A binder for this site on a DUF7009 family protein from Flavobacteriaceae had to solve a mixed chemical problem: covering aromatic and aliphatic side chains on a set of strands while accommodating the charges and exposed backbone around them. The starting point was a helical minibinder of 87 residues. All structures and binding changes described here are computational predictions, not experimental observations.

Target sequence: MKVRIKGNSIRMRITKTEVSQFCKTGYIQEETQFINSTFTYALISQADALEMTATFEDNKLIIVLPLGSIEDWENSKKVGFSHSISLTDGKKLSLLVEKDFTCLEDRGEDESENYPNPKLQH

Starting binder: MSIKEALKRLLKLLKKRKSKSDIFINMVYNYVKYLLKKIDKMPKKKLNKMINRIVDGQYEELQEELKDESDRKELKELMKELKKKVQ

The predicted pose of the binder on its target:
Amino acid sequence: MKVRIKGNSIRMRITKTEVSQFCKTGYIQEETQFINSTFTYALISQADALEMTATFEDNKLIIVLPLGSIEDWENSKKVGFSHSISLTDGKKLSLLVEKDFTCLEDRGEDESENYPNPKLQH
Amino acid sequence: MSIKEALKRLLKLLKKRKSKSDIFINMVYNYVKYLLKKIDKMPKKKLNKMINRIVDGQYEELQEELKDESDRKELKELMKELKKKVQ
Repeated sequence: MKVRIKGNSIRMRITKTEVSQFCKTGYIQEETQFINSTFTYALISQADALEMTATFEDNKLIIVLPLGSIEDWENSKKVGFSHSISLTDGKKLSLLVEKDFTCLEDRGEDESENYPNPKLQH
Repeated sequence: MSIKEALKRLLKLLKKRKSKSDIFINMVYNYVKYLLKKIDKMPKKKLNKMINRIVDGQYEELQEELKDESDRKELKELMKELKKKVQ
């Protein structure tokens, strides 16, 4: 499982195996160990959830998906889910959860503002 | 025992292990609690699907999370009862 945080934007990408586990159990989690603490990032399903949400408490980043939204997701062509949460000061928190279709060579996406990849320089 | 009674016992078992720091156990606890709240009004097909997630999806990790042998034995009994009722 991969997490990307850029400002008020959080993206989780999960592999085919992780999508299968998440749809089967309602849950997937990973941890990053620091010297004095553990950062946990998780994706859970909730039957009573109406919309996608995110919380950060006690070093745990948790994204919640409504159970009804993920029904049959493993076998569907739906890539993922997105939601924007309005914060109290007019800011927004953007959430994206998607299947990880890792392109090993060329991503074909807009990376024009990134540094060139030394391994892909031709 | 009835599906409702089995779910109530499962909820009690999960409550003993429930903590703010255990994401999986808390998620399963809330799932079972929701199921109990809705069980009397839920269509049979949807009820069976939600129970099968417990029996076929969550059971393996629940076994790993419960360290007490008596709790594991109770979990096994409850899963057997739930599986029988959705057949």

The binder's second helix laid Ile23, Phe24 and Met27 around target Tyr27, and set Tyr34 against target Ala47 and Asp48. From its third helix, Arg53 and Gln58 made hydrogen bonds, Glu61 touched target Tyr27, and Lys49 paired with target Glu71. Each step made substitutions in the parent sequence, meaning the best binder up to that point, and was judged against it.

## Step 1: Positions 23 and 34

Asparagine in place of Ile23, with lysine in place of Tyr34, was computed to be strongly unfavorable. Ile23 had nestled among target Tyr27, Ala42, Lys60 and Ile62, and Tyr34 had covered target Ala47 and Asp48. The variant could not be placed reliably. Both substitutions traded nonpolar surface for polar groups, a plausible cost, though their effects could not be separated.

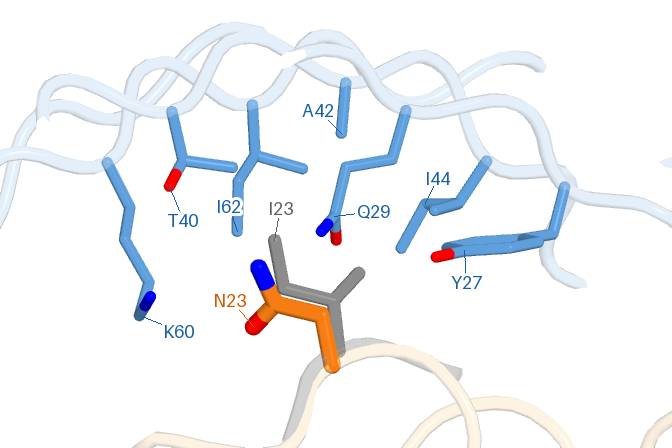
Asparagine in place of Ile23, overlaid on the parent's pose near target Tyr27, Ala42 and Ile62, with the old side chain gray, the new one orange and target residues blue. Throughout, dashed lines are the polar contacts of just the one model drawn; only those that persist from model to model count as bonds in the text.

## Step 2: Positions 23 and 24

Leucine in place of Ile23 and methionine in place of Phe24 were together computed to be unfavorable. Both still met target Tyr27, but Leu23 no longer reached target Ala42. Binder Tyr31 gained contact with target Leu67, while binder Arg53 lost its hydrogen bond to target Ser45. With greasiness preserved, shape may have been what mattered.

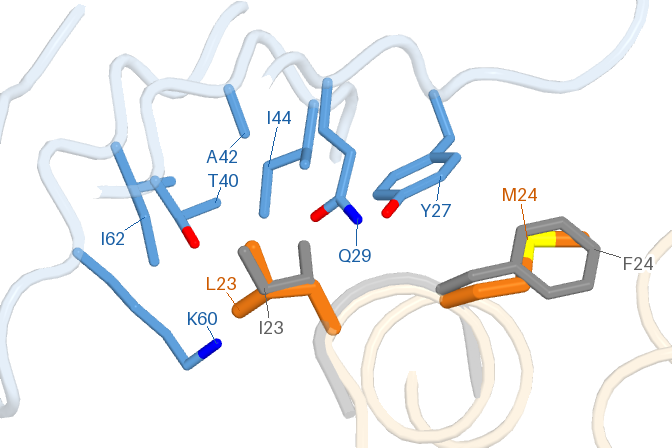
Leucine in place of Ile23 and methionine in place of Phe24, with target Tyr27, Ala42 and Ile62.

## Step 3: Positions 50 and 53

Next came tyrosine in place of both Met50 and Arg53, a pair computed to be unfavorable. Both rings leaned on target Leu67, which Met50 had only grazed. Arginine's hydrogen bonds to target Ser45 and the Cys23 backbone gave way to one from Tyr53 to the target's Gly26 backbone. Binder Met27 and Tyr31 also gained contacts, so added contact alone did not ensure a better prediction.

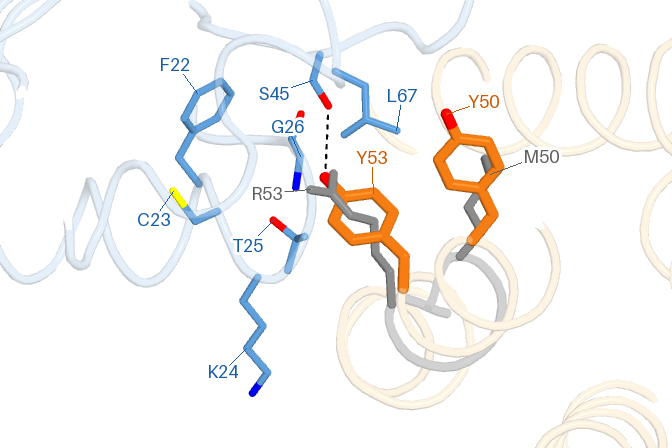
Tyrosine in place of Arg53 and Met50, with target Cys23, Gly26, Ser45 and Leu67.

## Step 4: Positions 21 and 58

Tryptophan in place of Ser21, alongside aspartate in place of Gln58, was computed to be unfavorable. The tryptophan reached from a binder loop to target Asp58. The new aspartate still touched target Thr25 but lost glutamine's hydrogen bond to its backbone, perhaps because it is shorter and normally cannot donate one. Binder Arg53 also released the target's Cys23 backbone.

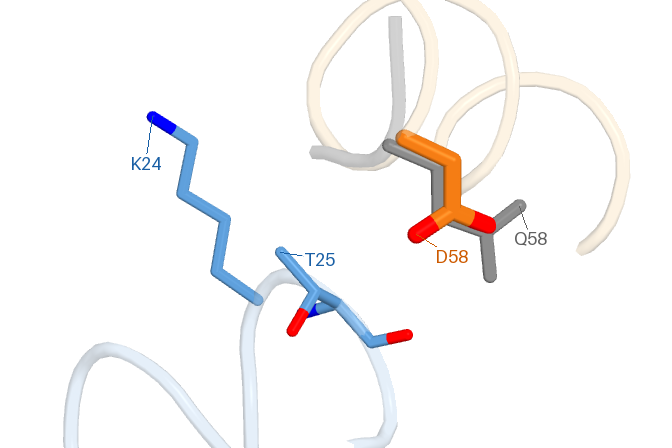
Aspartate in place of Gln58, beside target Lys24 and Thr25.

## Step 5: Positions 24 and 49

With leucine in place of Phe24 and phenylalanine in place of Lys49, the change was computed to be unfavorable. Leu24 kept contact with target Tyr27, but Phe49 merely rested against target Glu71, where lysine had formed a salt bridge. Losing that charge partner may have outweighed new contacts from binder Met27 to target Ile44 and binder Glu61 to target Gln21.

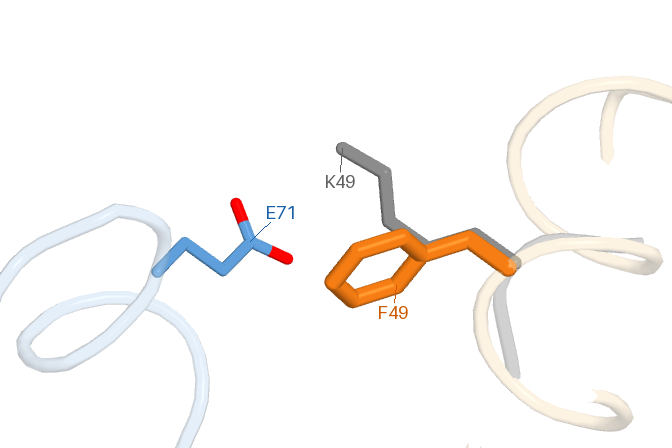
Phenylalanine in place of Lys49, next to target Glu71.

## Step 6: Positions 23 and 53

Methionine in place of Ile23 plus phenylalanine in place of Arg53 was computed to be highly unfavorable. No dependable binding arrangement emerged. Methionine lacks the branched shape that isoleucine presented to the target's strands, and phenylalanine's side chain cannot reproduce arginine's hydrogen bonds. Either could have contributed.

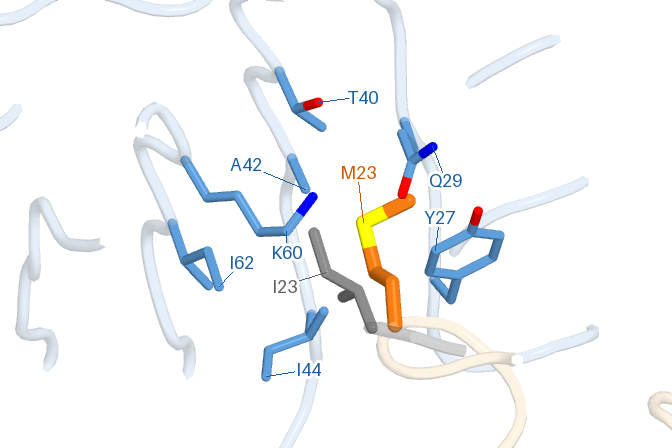
Methionine in place of Ile23, overlaid on the parent's pose near target Tyr27, Ala42 and Ile62.

## Step 7: Positions 11 and 43

Histidine in place of Leu11 and serine in place of Pro43 were computed to be about neutral. These positions, in the binder's first helix and a loop, made no lasting contact with the target before or after, which probably explains the tolerance. The parent sequence was retained.

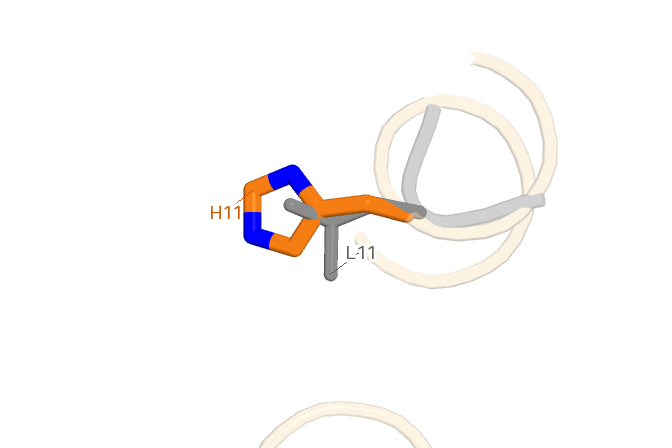
Histidine in place of Leu11, with no target residue near enough to be drawn.

## Step 8: Positions 56 and 58

Glutamate in place of Asp56, with histidine in place of Gln58, was computed to make little difference. Position 56 only brushed target Lys24 either way. Histidine, which like glutamine can donate a hydrogen bond, preserved both the contact with target Thr25 and the bond to its backbone. Binder Arg53 lost its bond to target Ser45 without evident cost. Neither substitution was kept.

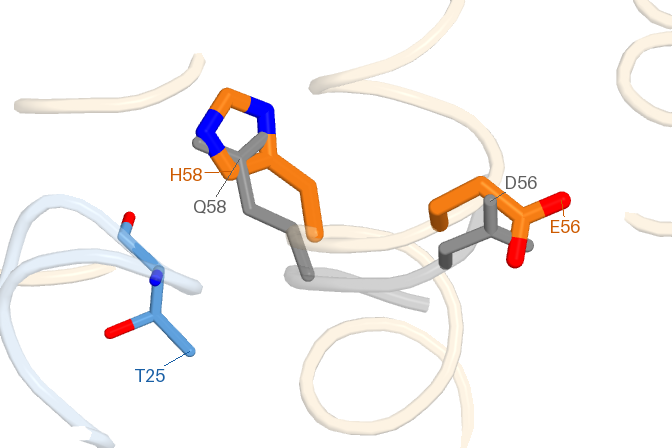
Histidine in place of Gln58 and glutamate in place of Asp56, with target Thr25.

## Step 9: Positions 24 and 53

The combination of methionine in place of Phe24 and isoleucine in place of Arg53 was computed to be very unfavorable. Met24 stayed against target Tyr27, while Ile53 touched target Leu67 and gave up arginine's hydrogen bonds. Binder Tyr31 took over bonding to target Ser45, but nothing replaced the link to the target's Cys23 backbone. Position 53 may therefore need a polar tip.

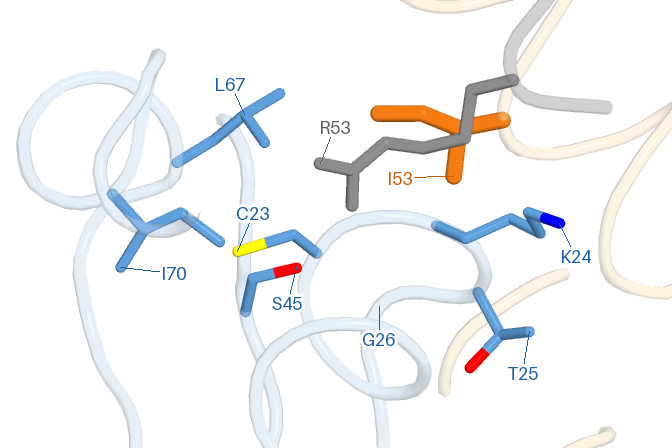
Isoleucine in place of Arg53, with target Cys23, Ser45 and Leu67.

## Step 10: Positions 27 and 31

Proline in place of Met27 and histidine in place of Tyr31 were computed to be sharply unfavorable. Met27 had lain over target Gly26 and Tyr27, and Tyr31 had skimmed target Leu67; the variant's placement was uncertain. Proline lacks the backbone NH that helical hydrogen bonding requires, so it may have distorted this central helix.

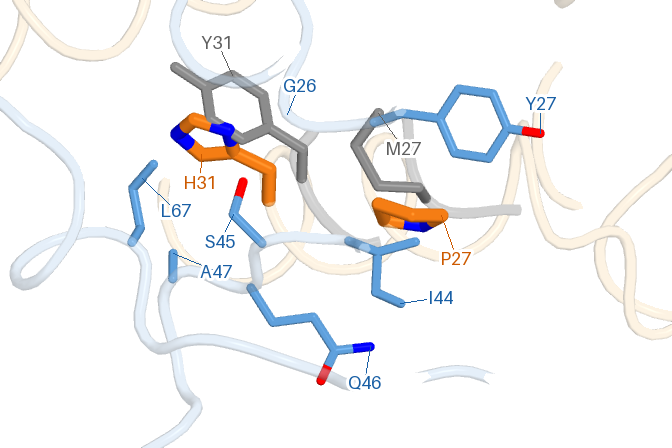
Proline in place of Met27 and histidine in place of Tyr31, with target Gly26, Tyr27 and Leu67.

## Step 11: Positions 20 and 53

For phenylalanine in place of Lys20 and aspartate in place of Arg53, the result was computed to be strongly unfavorable, with no trustworthy pose. Lys20, in a binder loop, had hardly reached target Lys60. The likelier problem was Asp53, a short, negative side chain poorly suited to the target backbone carbonyls that a long donor can reach.

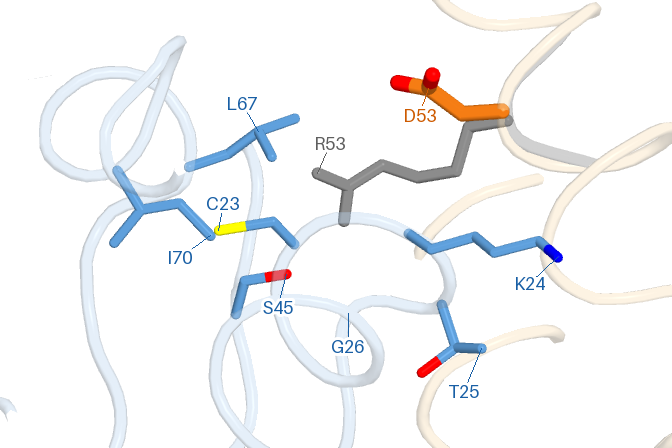
Aspartate in place of Arg53, overlaid on the parent's pose near target Cys23, Gly26 and Ser45.

## Step 12: Positions 34 and 61

Lysine in place of Tyr34, this time with aspartate in place of Glu61, was computed to be highly unfavorable. The parent's contacts at these positions, with target Ala47, Asp48 and Tyr27, could not be followed because the variant's pose was unreliable. Lysine might seem a natural partner for target Asp48, but both variants carrying it fared badly, hinting that a ring suited this loop better.

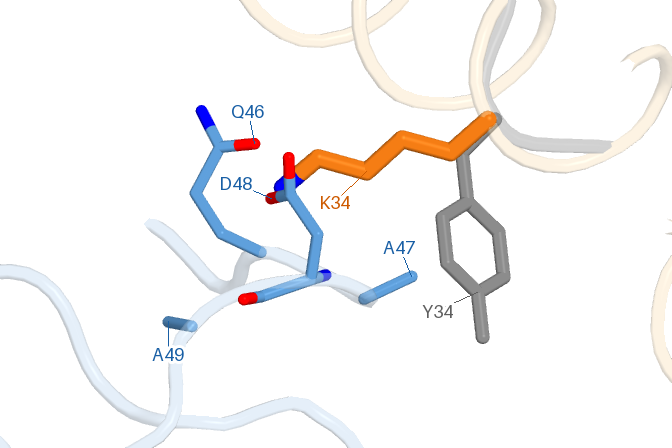
Lysine in place of Tyr34, overlaid on the parent's pose near target Ala47 and Asp48.

## Step 13: Positions 27 and 53

Valine in place of Met27, with tyrosine in place of Arg53, was computed to be favorable, and this variant became the parent sequence. Val27 contacted target Ile44 instead of Gly26 and Tyr27. Tyr53 hydrogen-bonded to the backbone of target Cys23 and Gly26 while its ring lay against target Lys24 and Thr25. Binder Phe24 gained target Thr25, binder Tyr31 gained target Leu67, and binder Glu60 formed a salt bridge with target Lys24.

The same tyrosine had appeared in the unfavorable step 3, so its surroundings seemed to matter. The smaller valine may have let the helices settle differently, or Tyr50 may have been the earlier liability.

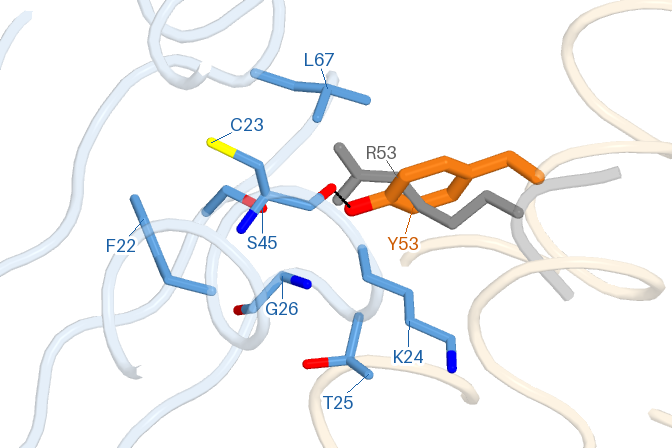
Tyrosine in place of Arg53, with target Cys23, Lys24, Thr25 and Gly26.

## Step 14: Positions 34 and 61

Phenylalanine in place of Tyr34 and leucine in place of Glu61 were computed to be favorable, and both joined the parent sequence. Phe34 kept the contacts with target Ala47 and Asp48, suggesting that the hydroxyl was dispensable. Glu61 had by now only a glancing touch on target Gln21 and Thr25, whereas leucine settled against target Thr25 and Tyr27, plausibly extending the nonpolar interface.

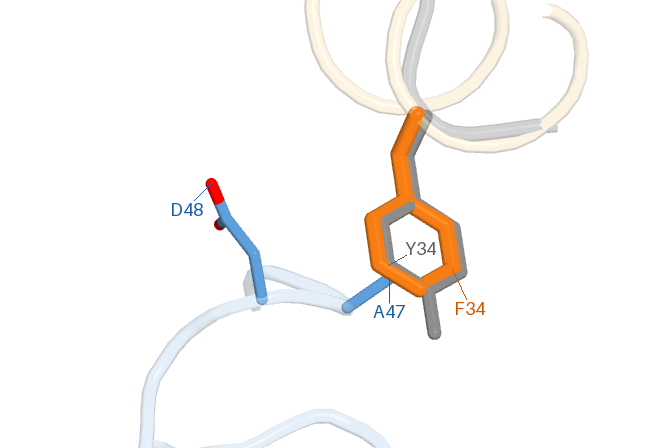
Phenylalanine in place of Tyr34, beside target Ala47 and Asp48.

## Step 15: Positions 50 and 61

Tyrosine in place of Met50, with glutamate in place of Leu61, was computed to be unfavorable. Position 50 had no persistent target contact in either form. The restored glutamate gave up leucine's fit against target Thr25 and Tyr27, and binder Tyr53 also slipped off target Thr25. This supported a role for leucine, although Tyr50 could have shared the blame.

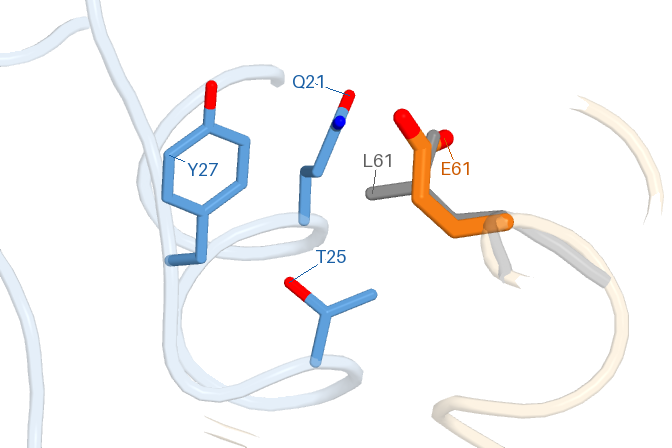
Glutamate in place of Leu61, with target Gln21, Thr25 and Tyr27.

## Step 16: Positions 24 and 61

Tryptophan in place of Phe24 and tyrosine in place of Leu61 were computed to be severely unfavorable. Both original residues had pressed against target Thr25 and Tyr27, and the variant found no convincing pose. Enlarging both side chains may have overcrowded that shared surface.

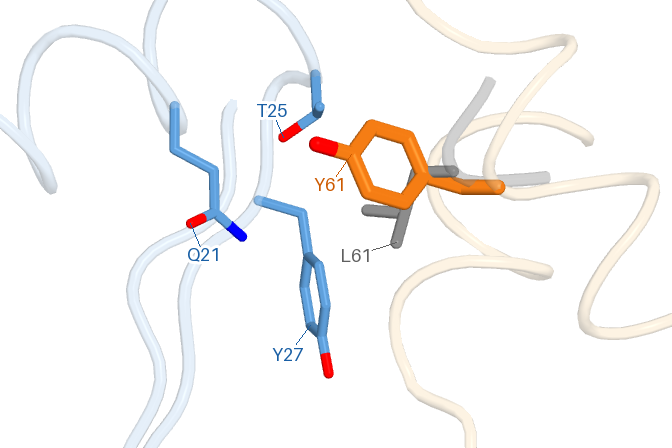
Tyrosine in place of Leu61, overlaid on the parent's pose near target Gln21, Thr25 and Tyr27.

## What the target wants

The best design came from step 14 and carried Val27, Phe34, Tyr53 and Leu61. It was predicted to bind far better than the start, with a confidently modelled interface.

Final binder: MSIKEALKRLLKLLKKRKSKSDIFINVVYNYVKFLLKKIDKMPKKKLNKMINYIVDGQYELLQEELKDESDRKELKELMKELKKKVQ

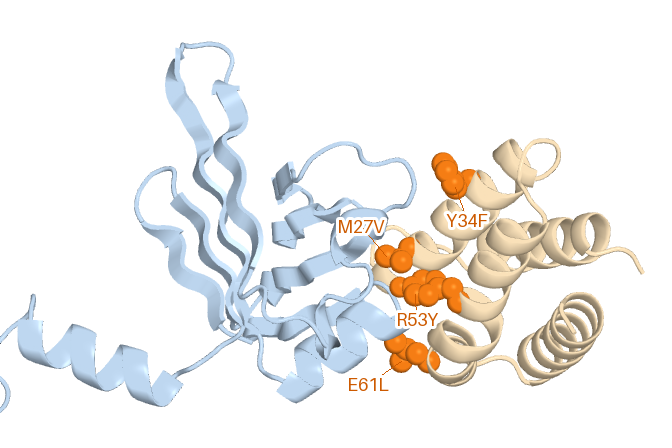
The final complex, with the target pale blue, the binder pale orange and the side chains that differ from the start as orange spheres.

The predictions favor closely fitted nonpolar side chains at the center: binder Ile23 against target Tyr27, Lys60 and Ile62, binder Phe24 and Leu61 over target Thr25 and Tyr27, and a compact valine at binder position 27 against target Ile44. Alongside them, they favor rings at binder positions 31 and 34, facing target Leu67 and the Ala47–Asp48 loop respectively.

Among polar contacts, they favor a long hydrogen-bonding side chain at binder position 53 for the target backbone around Cys23 and Gly26, best of all tyrosine when accompanied by Val27. Binder position 58 suits glutamine or histidine, bonding to the target's Thr25 backbone, while binder Lys49 and Glu60 complement target Glu71 and Lys24.

Because substitutions came in pairs, individual warnings remain inferences. Still, the predictions argue against replacing the binder's Ile23, Phe24 or Lys49, and against proline at 27, lysine at 34, acidic residues at 53, 58 or 61, a purely nonpolar residue at 53, and extra bulk at 24 and 61 together.